Supplementary Note: Stepwise sequence changes in a nanobody directed at a tetratricopeptide repeat protein of Orientia tsutsugamushi

The target was a tetratricopeptide repeat family protein from the bacterium Orientia tsutsugamushi; the sequence modelled may be a single domain of it.

Target sequence: MKNMCKKLAIILSLILLNTPAIVAEQSIQQNPIQDRAILAKEYFNIGSSFLRLKKYHEAIENFDIAIKYDPSYASAYNSKGIALADLESH

The binder was a nanobody of 121 residues.

Starting design: QVQLVESGGGLVQAGGSLRLSCTASGYSLSKFTLAWYRQAPGKERELVAAILVAGTTYYADSVKGRFTISRDNTKNTVSLQMDSLKPEDTAVYYCNADLIRPGTTSGEDFWGQGTQVTVSS

Co-folded model of the target and the binder:
């Protein structure tokens, strides 16, 4: 249990410093493929928000960015299709 | 139930400024897409500005560079700073809060009662 307490003390020290560098270091240590998957989900959520705002061009743009980061992102392809259909009907 | 209350509307001369505020009770707005819509007499309601959960903003072309949307999650408030106001900005302004389910395009939205903005020549 001393190793867990030592790890908690390190984490608390980083939190107490509360610096942007801690966030940047965590990003540097992330797997590049995992980073792309995270970005794809973020852009999908942005696109979905624009779709609900009926901003179909903005939605499509963000779904395309999501697909760029994850070319197998089925939900992004489907949601882009909805946005395209709604754009053509209006 | 999310209840949204707008304030800050009124009468202003062209070129003037107003700041609209919308405060929620019942729920935290931190997970919501927040937006301002407006409806002028005889016109359809239109999106003016939005601020997404991630901080991305949207502005209608007609207000770009003049209006600024912001959120303050500690005050549970969304605001619209309106500068360089024109008579064409005259409308009822509505606050909208939209809770989207992450990873989907589904959600639930809530509306305020509206606040009148009148811009005189």
């Amino acid at each position: 249990m001393k190793n867990m307490c030592k790890k908690l003390a390190i984490i608390l020290s980083l939190i107490l410093l509360n610096t942007p560098a801690i966030v940047a270091e965590q990003s540097i240590q992330q797997n590049p493929i995992q980073d792309r998957a995270i970005l794809a989900k973020e852009y999908f959520n942005i696109g979905s928000s624009f779709l609900r705002l009926k901003k179909y061009h903005e939605a499509i743009e963000n779904f395309d960015i999501a697909i760029k980061y994850d070319p197998s992102y089925a939900s992004a392809y489907n949601s882009k299709g909805i946005a395209l259909a709604d754009l053509e009907s209006h | 139930q999310v209840q949204l209350v707008e304030s800050g509307g009124g009468l202003v001369q062209a070129g003037g400024s107003l700041r609209l505020s919308c405060t929620a009770s019942g729920y935290s707005l931190s997970k919501f897409t927040l937006a301002w819509y407006r409806q002028a007499p005889g016109k359809e309601r239109e999106l003016v500005a939005a601020i997404l959960v991630a901080g991305t903003t949207y502005y209608a072309d007609s207000v770009k560079g003049r209006f600024t949307i912001s959120r303050d999650n500690t005050k549970n408030t969304v605001s619209l700073q309106m500068d360089s106001l024109k008579p064409e900005d005259t409308a009822v302004y509505y606050c909208n809060a939209d809770l989207i389910r992450p990873g989907t395009t589904s959600g639930e939205d809530f509306w305020g009662q509206g606040t009148q903005v009148t811009v005189s020549s």

Residues of both proteins are numbered sequentially along the chains shown. The structures, like the effects of each sequence change, were computed, inferred from how a structure prediction model scored the interface; nothing was measured.

In the starting model the nanobody lay mainly against helical residues of the target. Two of its loops did most of the work, with help from the framework. From CDR2, Leu52 sat against target Ile46, Ser49 and Phe50, Ala50 lay on Leu53, and Thr56 touched Phe50. Tyr58, also in CDR2, contacted Phe50, Lys55 and Glu58 and hydrogen-bonded to Lys55. Framework Leu47 covered Leu53 and Lys55. From CDR3, Asp98 formed a salt bridge with target Arg52, Ile100 rested on Ser49 and Arg52, and Thr105 met Ser48 and Leu51. The backbones of Gly103, Thr104 and Gly107 hydrogen-bonded to Asn45, Ser48 and Arg52, respectively. The site therefore offered a greasy patch (Ile46, Phe50, Leu53) beside a polar, partly charged strip (Asn45, Ser48, Arg52). Each step below was made on the best design so far, called the incumbent.

1. The first step combined Thr56→Ile/Gly103→Tyr. Thr56, in CDR2, had touched target Phe50; Gly103, in CDR3, had no side chain and reached Asn45 only through its backbone. The pair was predicted to be a clear gain for binding, and it became the incumbent. Ile56 now covered Ile46 as well as Phe50, while Tyr103 packed against Lys41 and Asn45 and kept the backbone hydrogen bond. Both residues added contact surface, which probably helped, but the two changes were not separated and neither can be given the credit.

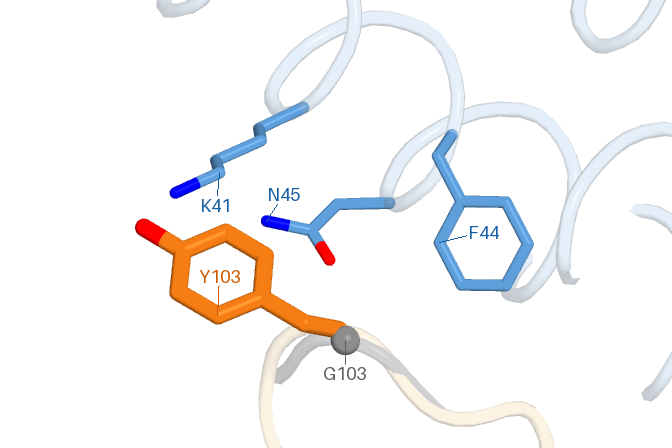
Close-up of Gly103→Tyr with target residues Lys41, Phe44 and Asn45; the old side chain is gray, the new one orange and the target's residues blue. These views use one predicted model apiece and draw its polar contacts as dashes; a bond that most other predictions lack is treated as absent in the text.

2. The second step was Ile100→Leu, in CDR3. Ile100 had rested on target Ser49 and Arg52. In the Ile100→Leu variant, recognition of the target was predicted to be improved over the incumbent, by a clear margin, and the change was kept. Leu100 now lay against Asn45 and Ser48 instead. The two side chains are equal in size and greasiness and differ only in shape, so the better fit presumably came from where the branch of the side chain fell.

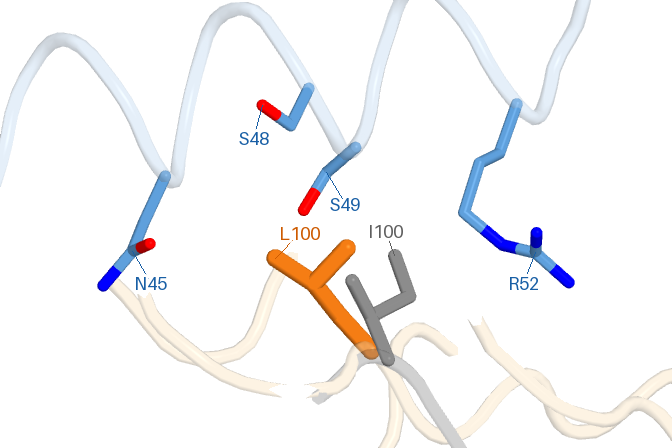
Close-up of Ile100→Leu with target residues Asn45, Ser48, Ser49 and Arg52.

3. The third step was Pro102→Phe/Tyr103→Leu, at neighboring CDR3 positions. Pro102 had only grazed target Asn45, whereas Tyr103 packed on Lys41 and Asn45 and held Asn45 through its backbone. With both changes in place, binding to the target was predicted to get much worse, and the incumbent stood. The model no longer placed either new residue reliably, so there were no new contacts to read. Leucine lacks the aromatic ring and hydroxyl of tyrosine, which may have mattered beside Lys41 and Asn45, but the added bulk of Phe102 could equally have been at fault.

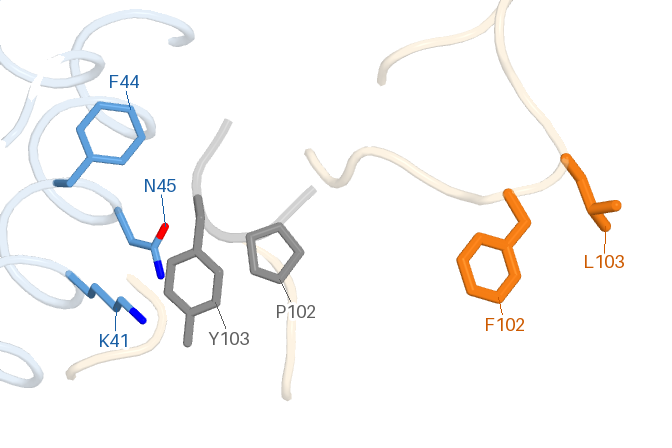
Close-up of Pro102→Phe/Tyr103→Leu, laid onto the earlier design's pose, with target residues Lys41, Phe44 and Asn45.

4. The fourth step was Leu100→Asn, at the CDR3 position whose leucine lay on target Asn45 and Ser48. It was predicted to be a heavy loss for binding and was dropped. Asn100 turned up against Arg52 rather than the leucine's partners, and the backbone hydrogen bond from Gly107 to Arg52 disappeared. Asparagine is polar and offers less greasy surface than leucine, which probably explains much of the loss.

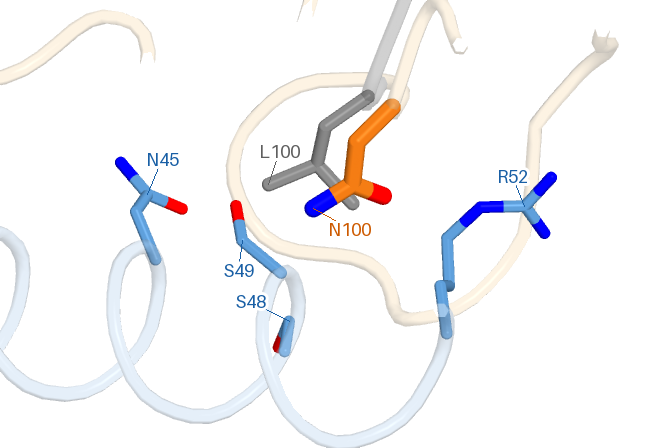
Close-up of Leu100→Asn with target residues Asn45, Ser48, Ser49 and Arg52.

5. The fifth step was Asp98→Gly/Gly107→Leu, both in CDR3 and both facing target Arg52. Asp98 had packed on that arginine and formed a salt bridge with it; Gly107 had bonded to it through its backbone. In this double variant, recognition of the target was predicted to be far poorer than in the incumbent, which was retained. Neither new residue had a dependable position. Glycine cannot supply the negative charge that had paired with Arg52, a likely contributor, though the share owed to Leu107 remained unknown.

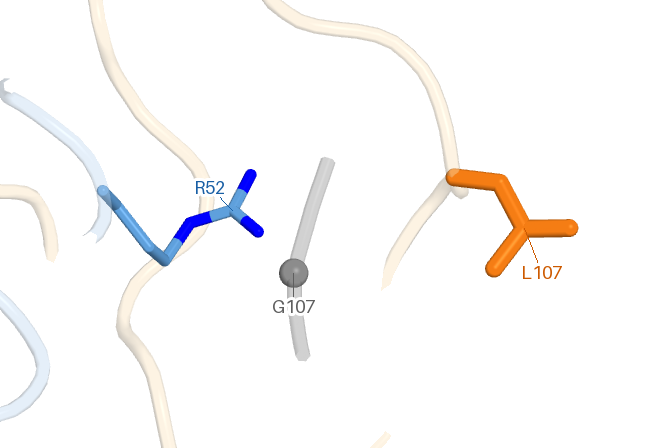
Close-up of Gly107→Leu, laid onto the earlier design's pose, with target residue Arg52.

6. The sixth step was Thr33→Asp, in CDR1, where the threonine had lain against target Leu53. Here binding to the target was predicted to get much worse, and the change was not carried forward. The model gave Asp33 no trustworthy placement. A negative charge facing a greasy leucine is unfavorable, and that is the simplest inference.

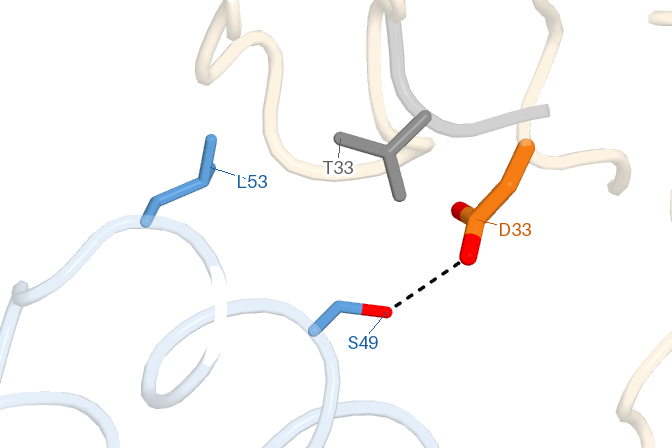
Close-up of Thr33→Asp with target residues Ser49 and Leu53.

7. The seventh step was Leu52→Val/Pro102→Ala. Leu52, in CDR2, had filled the space against target Ile46, Ser49 and Phe50; Pro102, in CDR3, made only slight contact with Asn45. The combination was predicted to be a severe loss for binding, and the incumbent was unchanged. Neither substitute was confidently positioned. Valine is shorter than leucine and may have left the greasy patch underfilled, but the change at Pro102 was not ruled out as a cause.

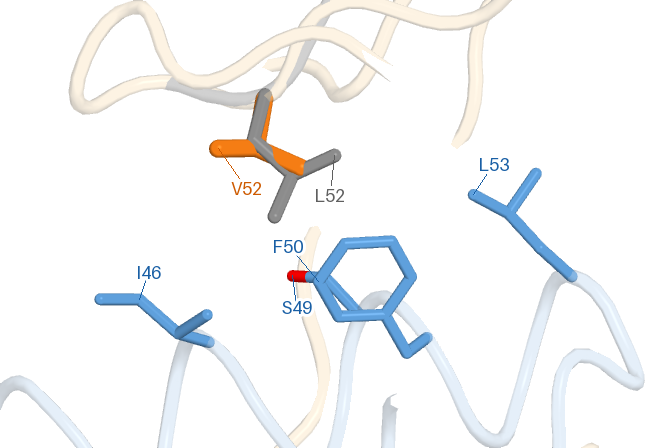
Close-up of Leu52→Val, laid onto the earlier design's pose, with target residues Ile46, Ser49, Phe50 and Leu53.

8. The eighth step was Ala54→Pro, in CDR2, where the alanine had touched target Ile46. In the Ala54→Pro variant, recognition of the target was predicted to be clearly improved over the incumbent, and proline was carried forward. Pro54 still sat on Ile46, while Tyr58 gave up its packing on Phe50 and kept its contacts with Lys55 and Glu58. The contact list by itself does not account for the gain; proline's stiffer backbone may have steadied the loop.

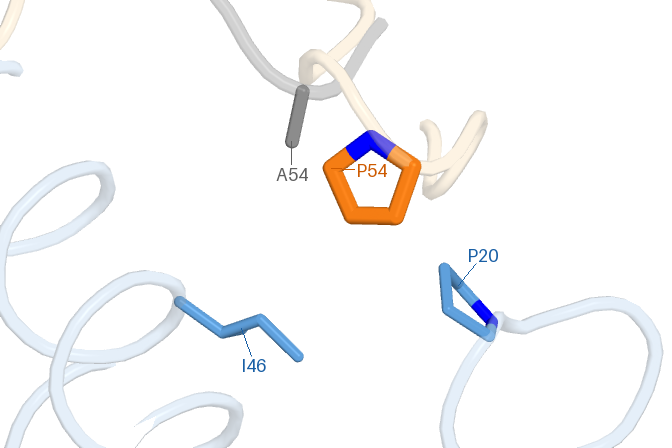
Close-up of Ala54→Pro with target residues Pro20 and Ile46.

9. The ninth step was Tyr58→Gln, in CDR2. Tyr58 had packed on target Lys55 and Glu58 and hydrogen-bonded to Lys55. Now, binding to the target was predicted to get worse, plainly though not drastically, and tyrosine stayed. Gln58 packed on Phe50 and hydrogen-bonded to Glu58, but Leu47 lost its contacts with Leu53 and Lys55, and Leu52 lost Ile46. Glutamine has no aromatic ring, so it probably made a poorer anchor here.

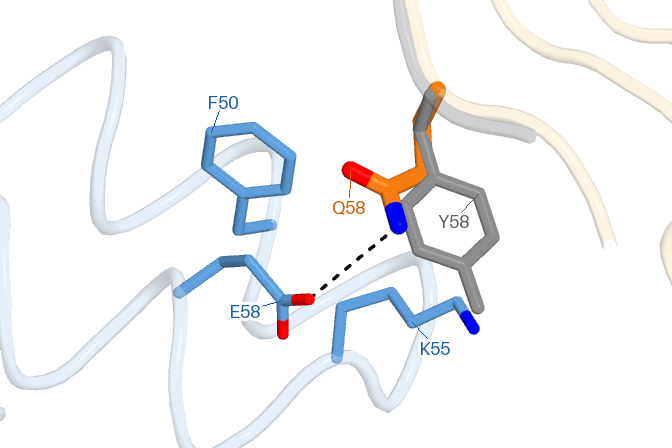
Close-up of Tyr58→Gln with target residues Phe50, Lys55 and Glu58.

10. The tenth step was Ser106→Asp, in CDR3, where the serine had scarcely met target Arg52. The change was predicted to be binding-neutral, and the incumbent was kept. Asp106 likewise made only marginal contact with Arg52, so the added negative charge apparently found no firm partnership there.

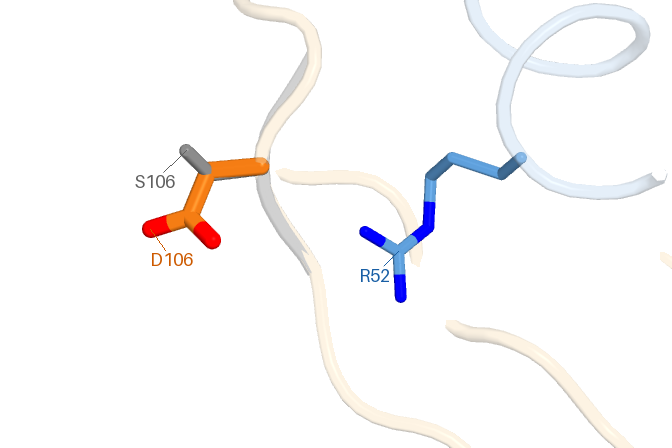
Close-up of Ser106→Asp with target residue Arg52.

11. The eleventh step was Ile56→Asn/Pro102→Glu. Ile56, in CDR2, had covered target Ile46 and Phe50; Pro102, in CDR3, had brushed Asn45. In this variant, recognition of the target was predicted to be about equal to that of the incumbent, which remained in place. Asn56 made only faint contact with Ile46 and Phe50, and Glu102 was as peripheral as the proline. The lost greasy packing thus had no visible cost, although opposing effects of the two changes could have cancelled.

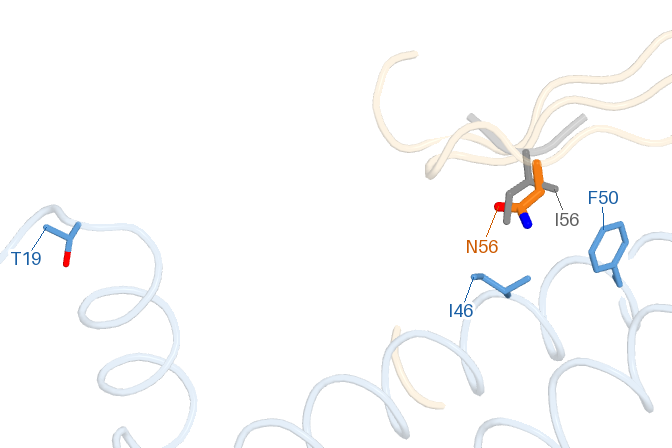
Close-up of Ile56→Asn with target residues Thr19, Ile46 and Phe50.

12. The twelfth step was Asp109→Glu, near the end of CDR3, where the aspartate had only skirted target Arg52. Here binding to the target was predicted to stay about where it was, and the change was not adopted. Glu109 was just as marginal. The charge was the same and the contact slight, so little difference would be expected.

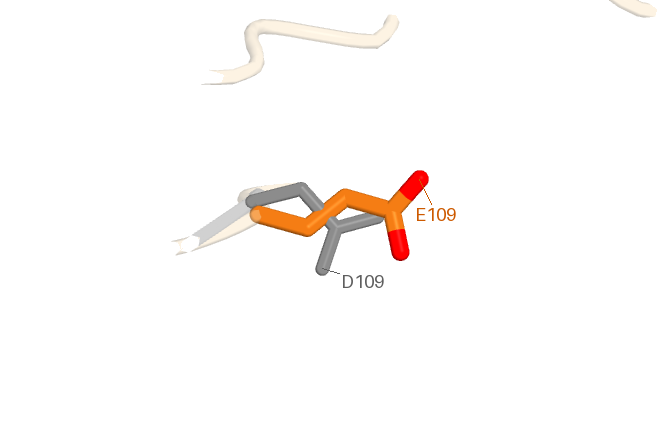
Close-up of Asp109→Glu, with no target residue close enough to be drawn.

13. The thirteenth step was Pro54→Tyr, in CDR2, where the proline lay on target Ile46. It was predicted to be a clear loss for binding, and proline was retained. Yet Tyr54 kept Ile46, added packing on Pro20 and gained a hydrogen bond to Glu42. The contacts do not explain the result; losing proline's rigidity is one possibility.

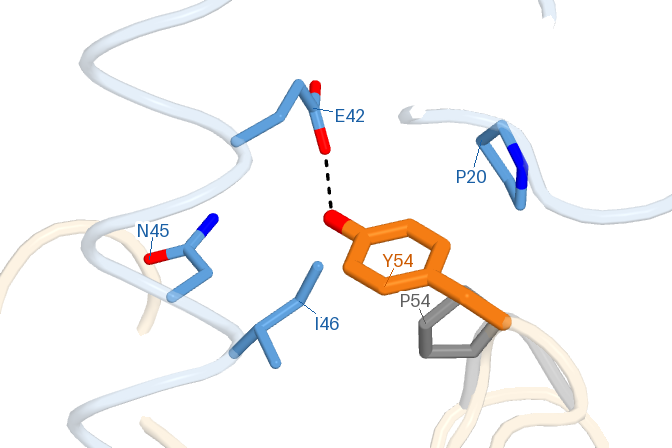
Close-up of Pro54→Tyr with target residues Pro20, Glu42, Asn45 and Ile46.

14. The fourteenth step was Leu100→Trp/Tyr103→Ser, both in CDR3. Leu100 had rested on target Asn45 and Ser48; Tyr103 had packed on Lys41 and Asn45 and bonded to Asn45 through its backbone. In the double variant, recognition of the target was predicted to be far poorer than in the incumbent, which was kept. Trp100 reached Phe44, Ser48 and Arg52, and Tyr58 regained Phe50, but Ser103 held no steady contact. Pro54 lost Ile46, Asp98 its packing on Arg52, and Thr104 its backbone hydrogen bond to Ser48. The much larger tryptophan may have displaced its surroundings, and the small serine could not replace the tyrosine's surface; the two effects were not separated.

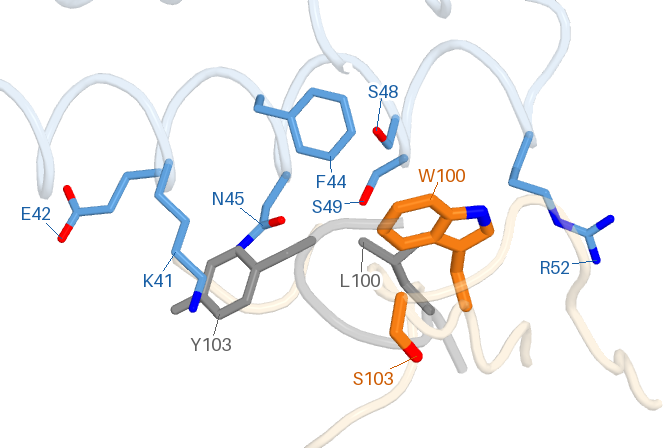
Close-up of Leu100→Trp/Tyr103→Ser with target residues Lys41, Glu42, Phe44, Asn45, Ser48, Ser49 and Arg52.

15. The fifteenth step was Gly107→Ser, in CDR3, where the glycine's backbone had hydrogen-bonded to target Arg52. With serine, binding to the target was predicted to get much worse, and glycine stayed. Ser107 still bonded to Arg52 and packed on it as well. Elsewhere, Thr33 exchanged Leu53 for a hydrogen bond to Ser49, Ile56 lost Phe50, and Tyr58 exchanged Glu58 for Phe50. Even a small side chain seems to have been poorly accommodated here.

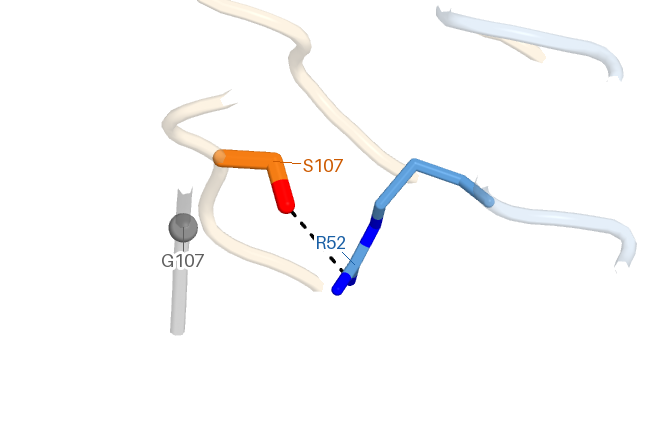
Close-up of Gly107→Ser with target residue Arg52.

16. The sixteenth step was Tyr58→Arg, in CDR2, where the tyrosine packed on target Lys55 and Glu58 and hydrogen-bonded to Lys55. The change was predicted to be a heavy loss for binding, and the incumbent was left as it was. Arg58 had no reliable placement. Like glutamine, arginine lacks the aromatic ring, and its positive charge would also be unwelcome near Lys55.

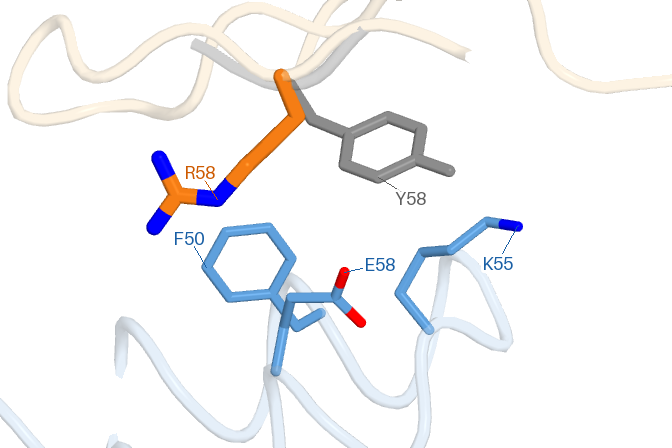
Close-up of Tyr58→Arg, laid onto the earlier design's pose, with target residues Phe50, Lys55 and Glu58.

The best design overall was the incumbent left by step 8, which carried Ala54→Pro, Thr56→Ile, Ile100→Leu and Gly103→Tyr. It was predicted to bind far better than the starting design, with a confidently modelled interface.

Final design: QVQLVESGGGLVQAGGSLRLSCTASGYSLSKFTLAWYRQAPGKERELVAAILVPGITYYADSVKGRFTISRDNTKNTVSLQMDSLKPEDTAVYYCNADLLRPYTTSGEDFWGQGTQVTVSS

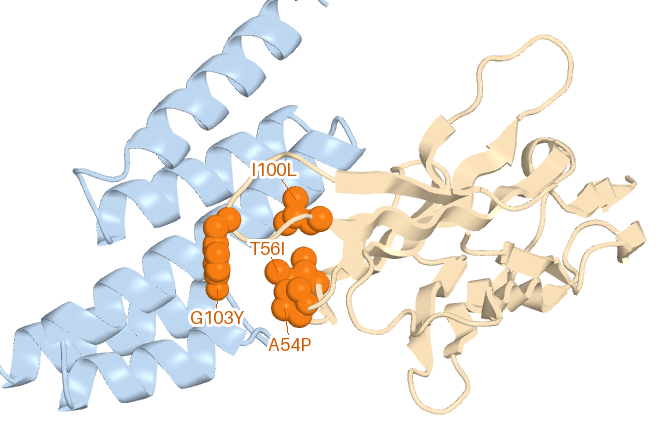
The whole final complex, with the target pale blue, the binder pale orange and the side chains that differ from the start as orange spheres.

Taken together, the predictions favored a binder that filled the target's greasy patch and met its polar strip with a few well-chosen groups. Position 100 gave the clearest lesson: leucine was preferred to isoleucine and strongly to asparagine, while tryptophan failed only in company with another change. Position 58 favored tyrosine, with glutamine worse and arginine much worse. Position 54 favored proline over both alanine and tyrosine, even though tyrosine made more contacts. Position 107 favored glycine, and position 33 a residue without negative charge against Leu53. The evidence was less certain where changes came together. Leucine at 52, aspartate at 98 opposite Arg52, and tyrosine at 103 beside Lys41 and Asn45 all appeared worth keeping, but none was tested alone. Isoleucine at 56 arrived with a gain, yet its later replacement, also in a pair, cost nothing visible. Positions 106 and 109, at the margin, tolerated the single acidic changes tried. The predictions advised against putting polar or charged groups where greasy contact was needed, adding a side chain at 107, and counting new contacts as proof of better binding.